Substitutions in a nanobody designed against a PilZ domain protein

The target, from an Oceanospirillales PilZ domain-containing protein: MIDRDYSEKRGYMRMNMDAPATLKLADGTQKHCTCKDLSAIGMLLETDTAIPLDDTLEVHVPAFSNQFSPLDAEVRVTRVDEPEPGLYHLGVEILQMK

The starting nanobody (VHH): QVQLVESGGGLVQAGGSLKVSCAASGRTGRSLLAAWFRQAPGKEREFVSGINFLGRTEYADSVKGRFTISRDNTKNTVSLQMDSLKPEDTAVYYCAALVWEKNGDKPNPLSDYWGQGTQVTVSS

Co-folded model of the target and the binder:
Amino acid sequence: MIDRDYSEKRGYMRMNMDAPATLKLADGTQKHCTCKDLSAIGMLLETDTAIPLDDTLEVHVPAFSNQFSPLDAEVRVTRVDEPEPGLYHLGVEILQMK
Amino acid sequence: QVQLVESGGGLVQAGGSLKVSCAASGRTGRSLLAAWFRQAPGKEREFVSGINFLGRTEYADSVKGRFTISRDNTKNTVSLQMDSLKPEDTAVYYCAALVWEKNGDKPNPLSDYWGQGTQVTVSS
């Protein structure tokens, strides 16, 4: 069972990542973002692009060496926050891993 | 379903070393995050160390410099090397993993799995 997380966060196992990533939107547009964390409920992404709730998109998080695999996933936006003007935090759930 | 099994616990003298390991069995998907937690009698379970799919590691301040987490993807195991052990490290050590499980019929999102724990006792 999940203990309370070690940083007073949700009751899920969670780890900060702060990893550069790429979004591919439904229209084929690619944008840079940051994968802020990963948990049992999905990922937290930081981007300068407004993406509507319930949209699906692809996320690519590159590995920093050949010893590890990148994360390639289809995700759906489940939460949208704007902590500062023009900066968005997207909570996403992973639908499929490629 | 994934099952996590810890091994390698035991009794060790203060200042000694011990390695605990966590093996995953059953239908294994992709482990995105693995971690060690510990619980001493009468205390709440606390985070010890974690490693993600990119290889980034995290450690609780109380164990930094003494403990080293590692992962062997070919054996699907995660290990915690514990050096310079102290009596206050005495606890049941639990392995946990965040796993993406592929299923043919429906998406199985990330799931948390926990092992049963292995006792580590450090005597003075």
């Amino acid at each position: 069972m999940i203990d309370r997380d070690y940083s007073e966060k949700r009751g899920y196992m969670r780890m900060n990542m702060d990893a550069p990533a790429t979004l591919k939107l439904a229209d084929g547009t690619q944008k840079h973002c940051t994968c802020k964390d990963l948990s049992a409920i999905g990922m937290l992404l930081e981007t300068d692009t407004a993406i509507p709730l319930d949209d699906t998109l692809e996320v690519h998080v590159p590995a920093f060496s050949n010893q590890f695999s990148p994360l390639d996933a289809e995700v759906r936006v489940t939460r949208v926050d704007e902590p500062e003007p023009g900066l968005y935090h997207l909570g996403v759930e992973i639908l499929q891993m490629k | 379903q994934v099952q996590l099994v810890e091994s390698g616990g035991g009794l060790v003298q203060a200042g000694g070393s011990l390695k605990v390991s966590c093996a995953a069995s059953g239908r294994t998907g992709r482990s995105l995050l693995a971690a060690w937690f510990r619980q001493a009698p009468g205390k709440e379970r606390e985070f010890v160390s974690g490693i993600n799919f990119l290889g980034r590691t995290e450690y609780a301040d109380s164990v930094k410099g003494r403990f080293t987490i590692s992962r062997d993807n070919t054996k699907n195991t995660v290990s915690l090397q514990m050096d310079s052990l102290k009596p206050e490290d005495t606890a049941v050590y639990y392995c946990a993993a965040l796993v993406w499980e592929k299923n043919g019929d429906k998406p199985n999102p990330l799931s948390d799995y926990w092992g049963q724990g292995t006792q580590v006792t450090v005597s003075s």

The nanobody began on a largely hydrophobic site. CDR1 reached target Met13, Met15, Leu38, Met97 and the loop at Ser69 and Pro70. CDR2 lay against target Met15, Met17, Val61, Ala63 and Leu71, while CDR3 covered target Leu38 to Ala40 and the strand around Ile94. All structures and outcomes here were predicted, and none was measured. Numbering is sequential along each chain, with no antibody scheme applied. Each variant was compared with the working design, the best one up to that point.

For D112N, in CDR3, the predicted binding call was no change. The binder's Asp112 had only grazed target Met13 and Ala40, whereas asparagine hydrogen-bonded to the backbone of target Gly11 and Met13 and packed against Tyr12. An amide can both donate and accept such bonds, but they brought no evident benefit, and aspartate stayed.

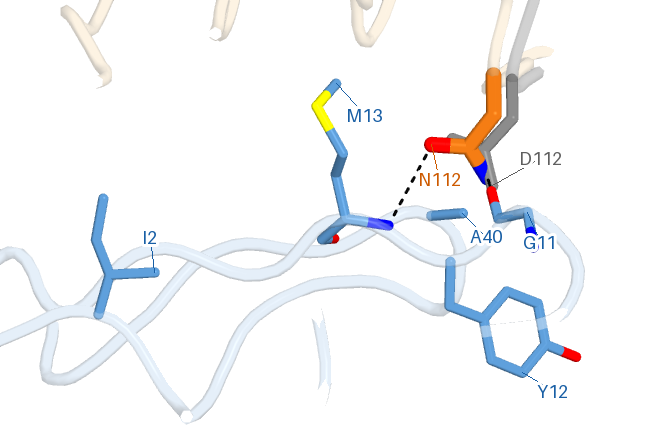
D112N beside target Gly11, Tyr12 and Met13, with the old side chain gray, the new one orange and target residues blue. These views use one predicted model apiece and draw its polar contacts as dashes; the description keeps to bonds found in a majority of the models.

With L33F in CDR1, the target was expected to be held about as tightly. Phenylalanine kept the leucine's contacts with target Met13 and Met15 and reached Leu38, while binder Phe37 and Trp114 also met target Met13. The patch evidently had room for a ring without rewarding it, so the substitution was not kept.

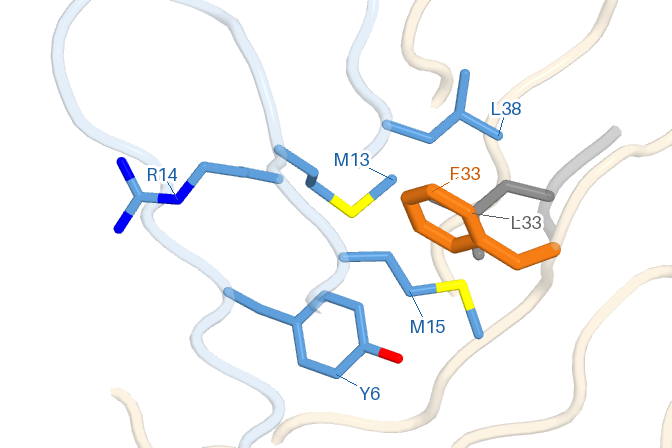
L33F among target Met13, Met15 and Leu38.

Under R30Q, also in CDR1, predicted affinity went down. The binder's Arg30 had hydrogen-bonded to the backbone of target Ser69 and Pro70 and rested against Ser69 and Met97. The glutamine variant could not be placed reliably. Arginine's long reach and multiple donors suit exposed backbone carbonyls, which may explain the loss, and it was retained.

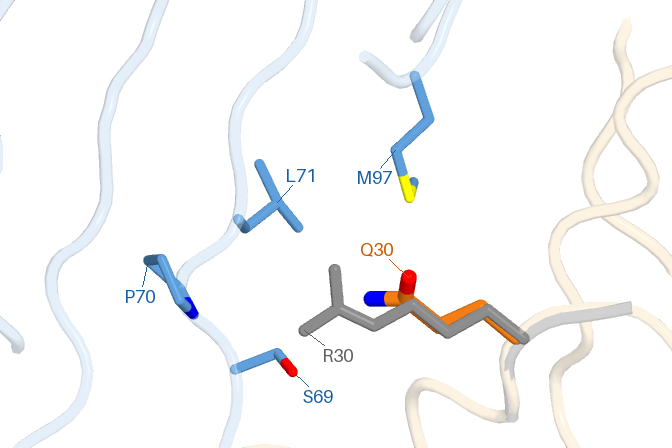
R30Q laid onto the earlier design's pose, near target Ser69, Pro70 and Met97.

The variant combining I51K in CDR2 with L98Y in CDR3 was predicted to bind far less tightly than the working design. Binder Ile51 had no consistent target contact, while Leu98 sat against target Leu38, Ser39 and Ala40. No trustworthy pose emerged. A charge at a usually inward-facing position or a bulky ring in the interface could each have been responsible, and both were dropped.

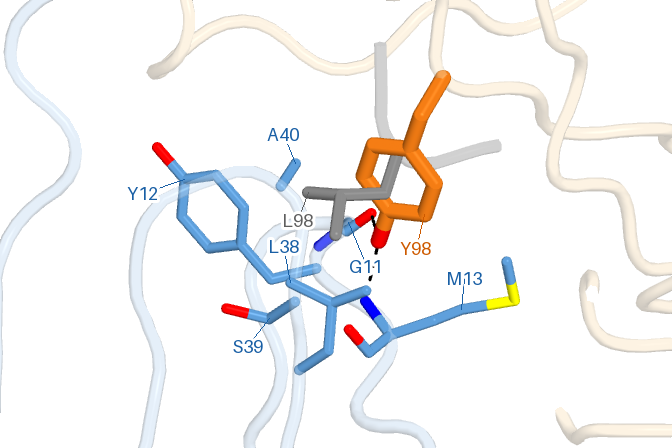
L98Y near target Leu38, Ser39 and Ala40.

Checked in silico, L33I in CDR1 with V99I in CDR3 looked like an upgrade, and the pair entered the working design. Binder Ile33 kept target Met13 and Met15 and added Leu38, while position 99 made no lasting contact before or after. Phenylalanine had also reached target Leu38 without benefit, so that contact alone was a weak explanation, and neither substitution could be given the credit.

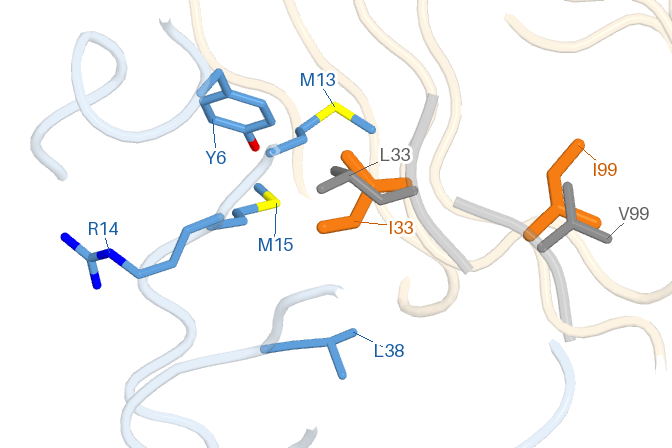
L33I and V99I, with target Met13, Met15 and Leu38.

In the model, R30L appeared to leave the binder worse at binding the target. Leucine cannot donate side-chain hydrogen bonds, and it lost the arginine's hold on target Ser69 and Pro70 with nothing in its place. Binder Leu54 also slipped off target Val61. As with glutamine, the likely problem was losing a long donor, so Arg30 remained.

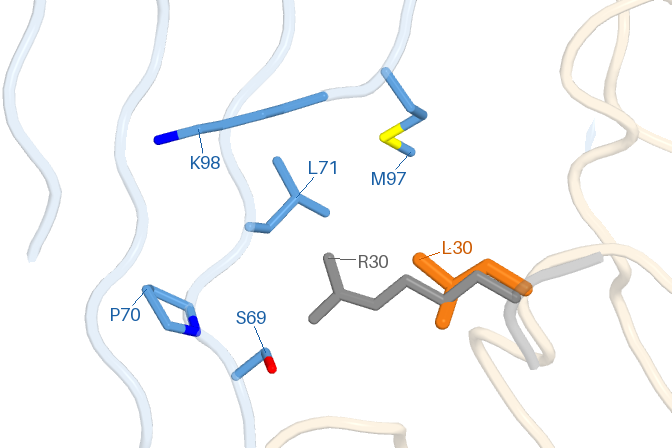
R30L near target Ser69, Pro70 and Leu71.

The computed call for R30D together with N52V in CDR2 was a large loss, and neither was kept. Binder Arg30 had bonded to the target's Ser69 and Pro70 backbone, and Asn52 had touched target Met15, but the variant had no dependable pose. A short, negative side chain would be a poor partner for carbonyl oxygens, although the valine's share of the damage was unknown.

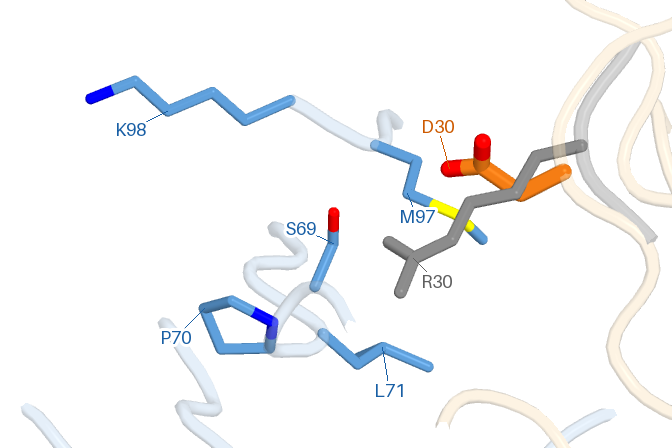
R30D laid onto the earlier design's pose, beside target Ser69 and Pro70.

Had L32Q in CDR1 and D112T in CDR3 been adopted, the predicted hold on the target would have been much weaker. Binder Leu32 had packed against target Leu38 and Met97. By now Asp112 lay against target Tyr12 and Met13 and bonded to the Met13 backbone. The variant's placement was uncertain. Putting a polar amide on hydrophobic side chains was one plausible cost and disturbing the aspartate's bond another, and both substitutions were set aside.

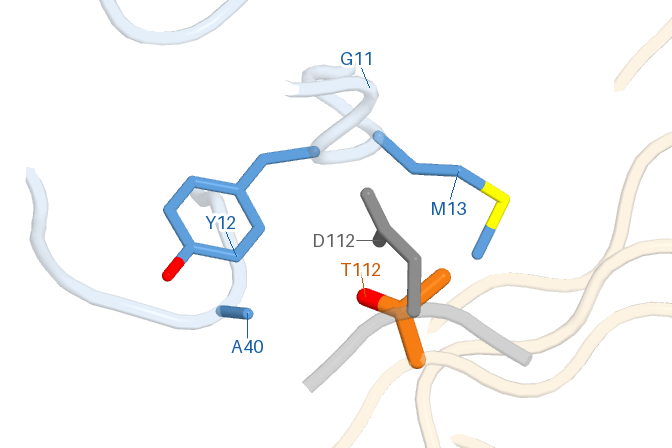
D112T beside target Gly11, Tyr12 and Met13.

Under I33L with E58Q in CDR2, modelled affinity held steady, and the working design stood. Restoring the binder's leucine gave up target Leu38, and Gln58 kept target Met15 but lost the glutamate's contact with Met1. Unless the two effects cancelled, neither isoleucine at 33 nor the charge at 58 mattered much.

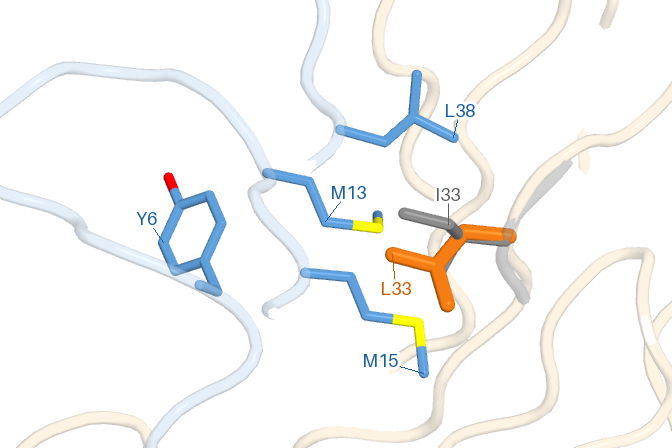
I33L with target Met13, Met15 and Leu38.

The variant carrying G104P and N108P, both in CDR3, was predicted to bind more tightly and became the working design. Neither proline settled against the target, and the hydrogen bond from binder Asn108 to the target's Ala40 backbone disappeared. Elsewhere, binder Arg56 gained target Met15 and Arg30 stopped packing on target Ser69. Prolines restrict the backbone and may have steadied this long loop, but their separate contributions were not tested.

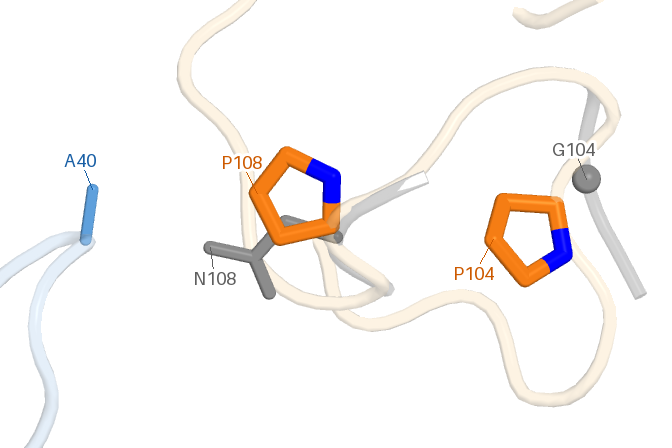
N108P and G104P, with target Ala40.

On computational checking, S31I in CDR1 looked like an improvement and was carried forward. Neither serine nor isoleucine engaged the target consistently. Binder Leu54 actually lost target Met17 and Val61, and Arg56 lost target Met15, so the contacts did not explain the gain.

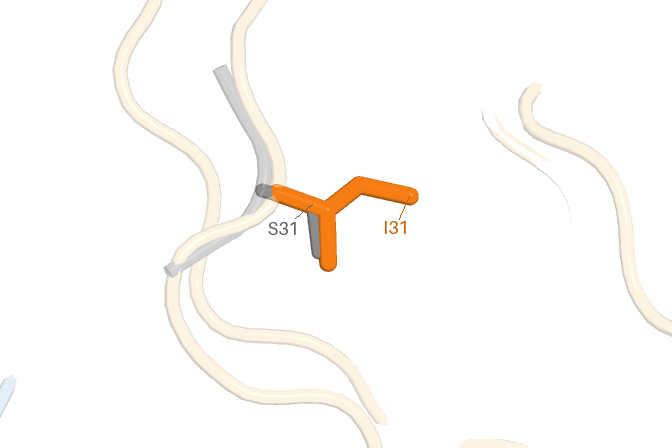
S31I, with no target residue close enough to be drawn.

In the model, L54A in CDR2 left the binder better at binding the target, and it joined the working design. Alanine kept the leucine's contact with target Ala63, and its backbone now hydrogen-bonded to that of target Phe64. Binder Ile51, Phe53 and Arg56 gained target Phe68, Pro70 and Met15 respectively, though Asn52 lost target Met17. The smaller side chain probably let CDR2 seat better against this target loop.

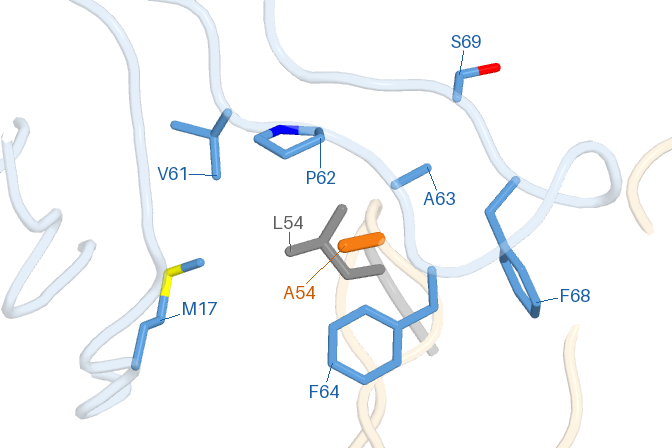
L54A beside target Val61, Ala63 and Phe64.

The predicted call for R56I, in CDR2, was no change, so arginine stayed. Isoleucine packed against the same target residues, Met15, Met17 and Phe64, but could not make the hydrogen bond to the Met17 backbone. Nonpolar contact seemed sufficient here, in contrast to binder position 30.

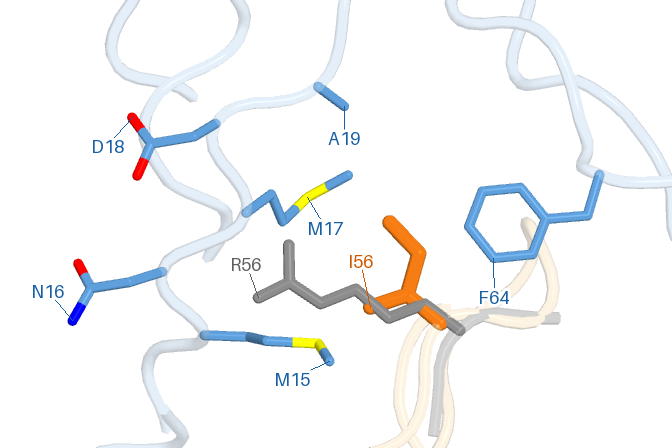
R56I among target Met15, Met17 and Phe64.

With K106R in CDR3, the target was expected to be held equally tightly, and lysine was retained. Neither basic side chain made regular contact with the target, so a neutral result was unsurprising. Binder Glu58 drifted off target Met15 at no apparent cost.

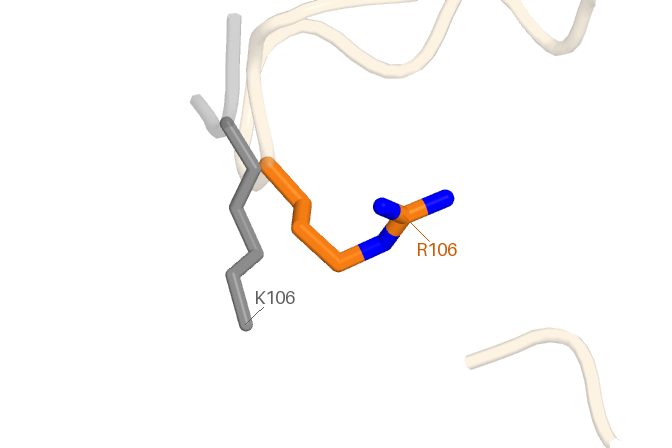
K106R, with no target residue within drawing range.

Under G29F in CDR1 plus A54L, predicted affinity fell sharply, and both were discarded. Binder Phe29 reached target Met97, which glycine had not, and Leu54 spread over target Met17, Val61, Ala63 and Phe64, but without the backbone bond to Phe64. Binder Arg71 gained target Phe68, while Phe53, Arg56 and Lys102 lost contacts with target Pro70, Met17 and Leu95 respectively. The added bulk may have shifted the loops, although either substitution could have contributed.

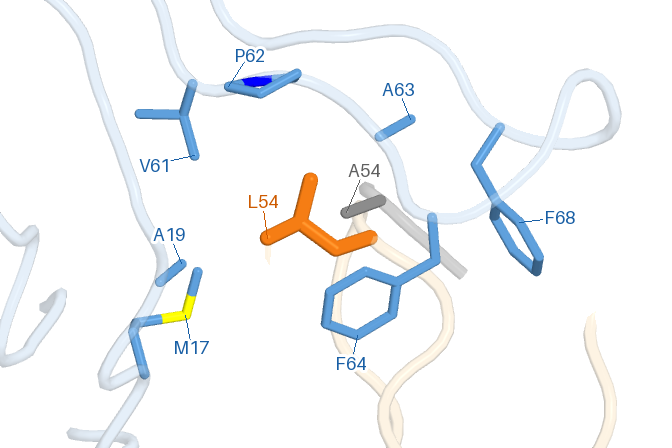
A54L against target Met17, Val61, Ala63 and Phe64.

The variant pairing A54L with S111E in CDR3 was computed to bind much less tightly and was not kept. Binder Glu111, like serine, merely brushed target Ala40. Leu54 again covered target Met17, Val61, Ala63 and Phe64, this time keeping the backbone bond, yet binder Ile51 lost target Phe68 and Phe53 lost target Pro70. That bond was therefore no guarantee. Both leucine reversions were consistent with a small residue seating CDR2 better, though neither tested it alone.

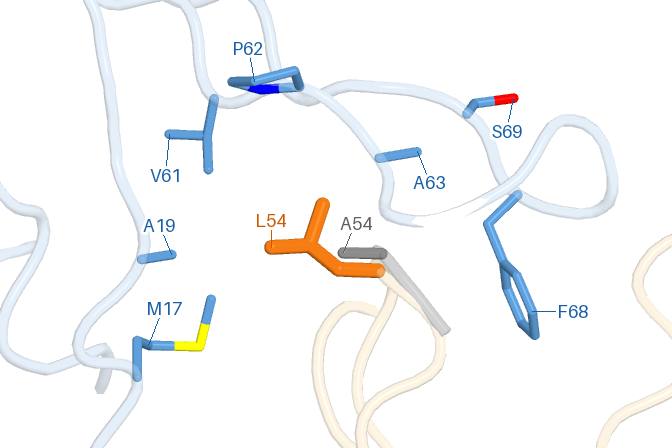
A54L near target Met17, Val61, Ala63 and Phe68.

Checked in silico, A96V at the base of CDR3 looked like a wash, and alanine stayed. Valine turned a glancing contact with target Met13 into proper packing, and binder Arg71 picked up target Phe68. However, binder Glu58 lost target Met15 and Lys102 lost its bond to the target's Leu95 backbone, so the changes may have offset one another.

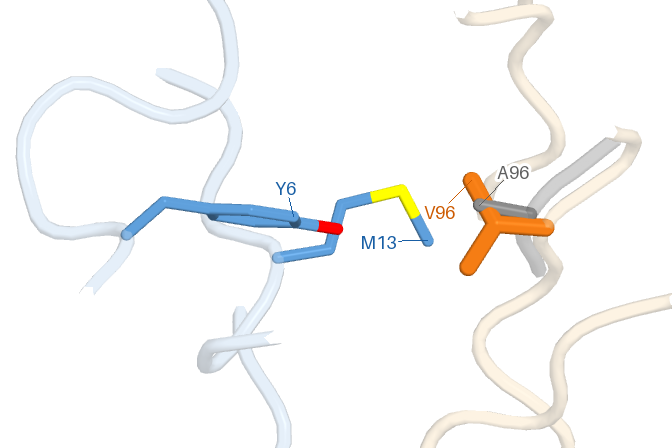
A96V with target Tyr6 and Met13.

In the model, L98Y on its own left the binder far worse at binding, and leucine was kept. Tyrosine retained target Ser39 and Ala40 and added a hydrogen bond to the Ala40 backbone, but lost Leu38. Binder Lys102 lost its bond to target Leu95, and Asp112 came off target Tyr12. The ring probably fitted poorly where leucine had nestled, and it could have been enough to account for the earlier loss alongside I51K.

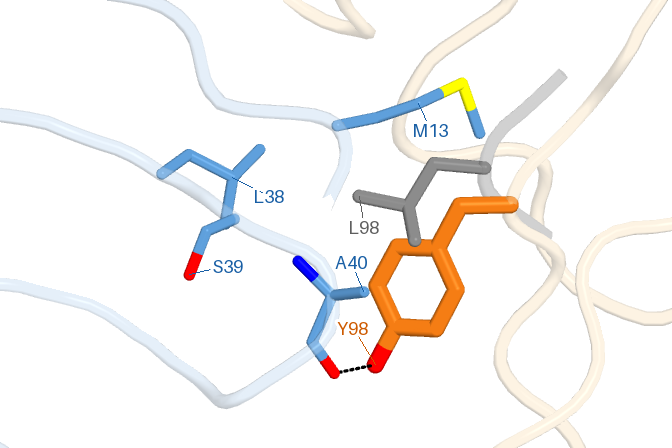
L98Y against target Leu38, Ser39 and Ala40.

The best design overall carried S31I, L33I, L54A, V99I, G104P and N108P. It was predicted to bind far better than the start, with a confidently modelled interface.

Its sequence: QVQLVESGGGLVQAGGSLKVSCAASGRTGRILIAAWFRQAPGKEREFVSGINFAGRTEYADSVKGRFTISRDNTKNTVSLQMDSLKPEDTAVYYCAALIWEKNPDKPPPLSDYWGQGTQVTVSS

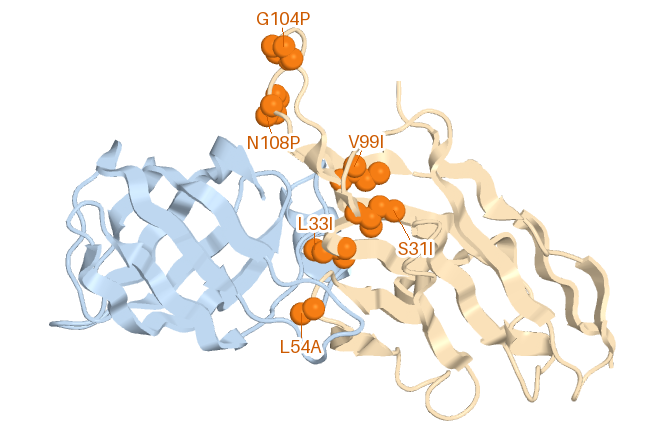
The final complex, with the target pale blue, the binder pale orange and side chains that differ from the start as orange spheres.

For this target, the predictions favored hydrophobic coverage edged by hydrogen bonds to the backbone. The clearest preferences in the binder were arginine at 30 for target Ser69 and Pro70, a small residue at 54 beside target Ala63 and Phe64, and leucine at 98 against target Leu38 to Ala40. Binder Leu32, Phe53 and Trp100 supplied further packing around target Leu38, Met17 and Met97, and Asp112 bonded to the target's Met13 backbone, though Leu32 was changed only in a pair and the two aromatics never were.

Binder position 33 accepted leucine, isoleucine or phenylalanine, 56 accepted isoleucine and 112 asparagine. The predictions also favored Ile31 and the Pro104 and Pro108 pair, all without direct contact. They argued against shortening Arg30, placing tyrosine at 98 or returning bulk to 54, and against assuming that an extra contact or hydrogen bond will raise predicted affinity.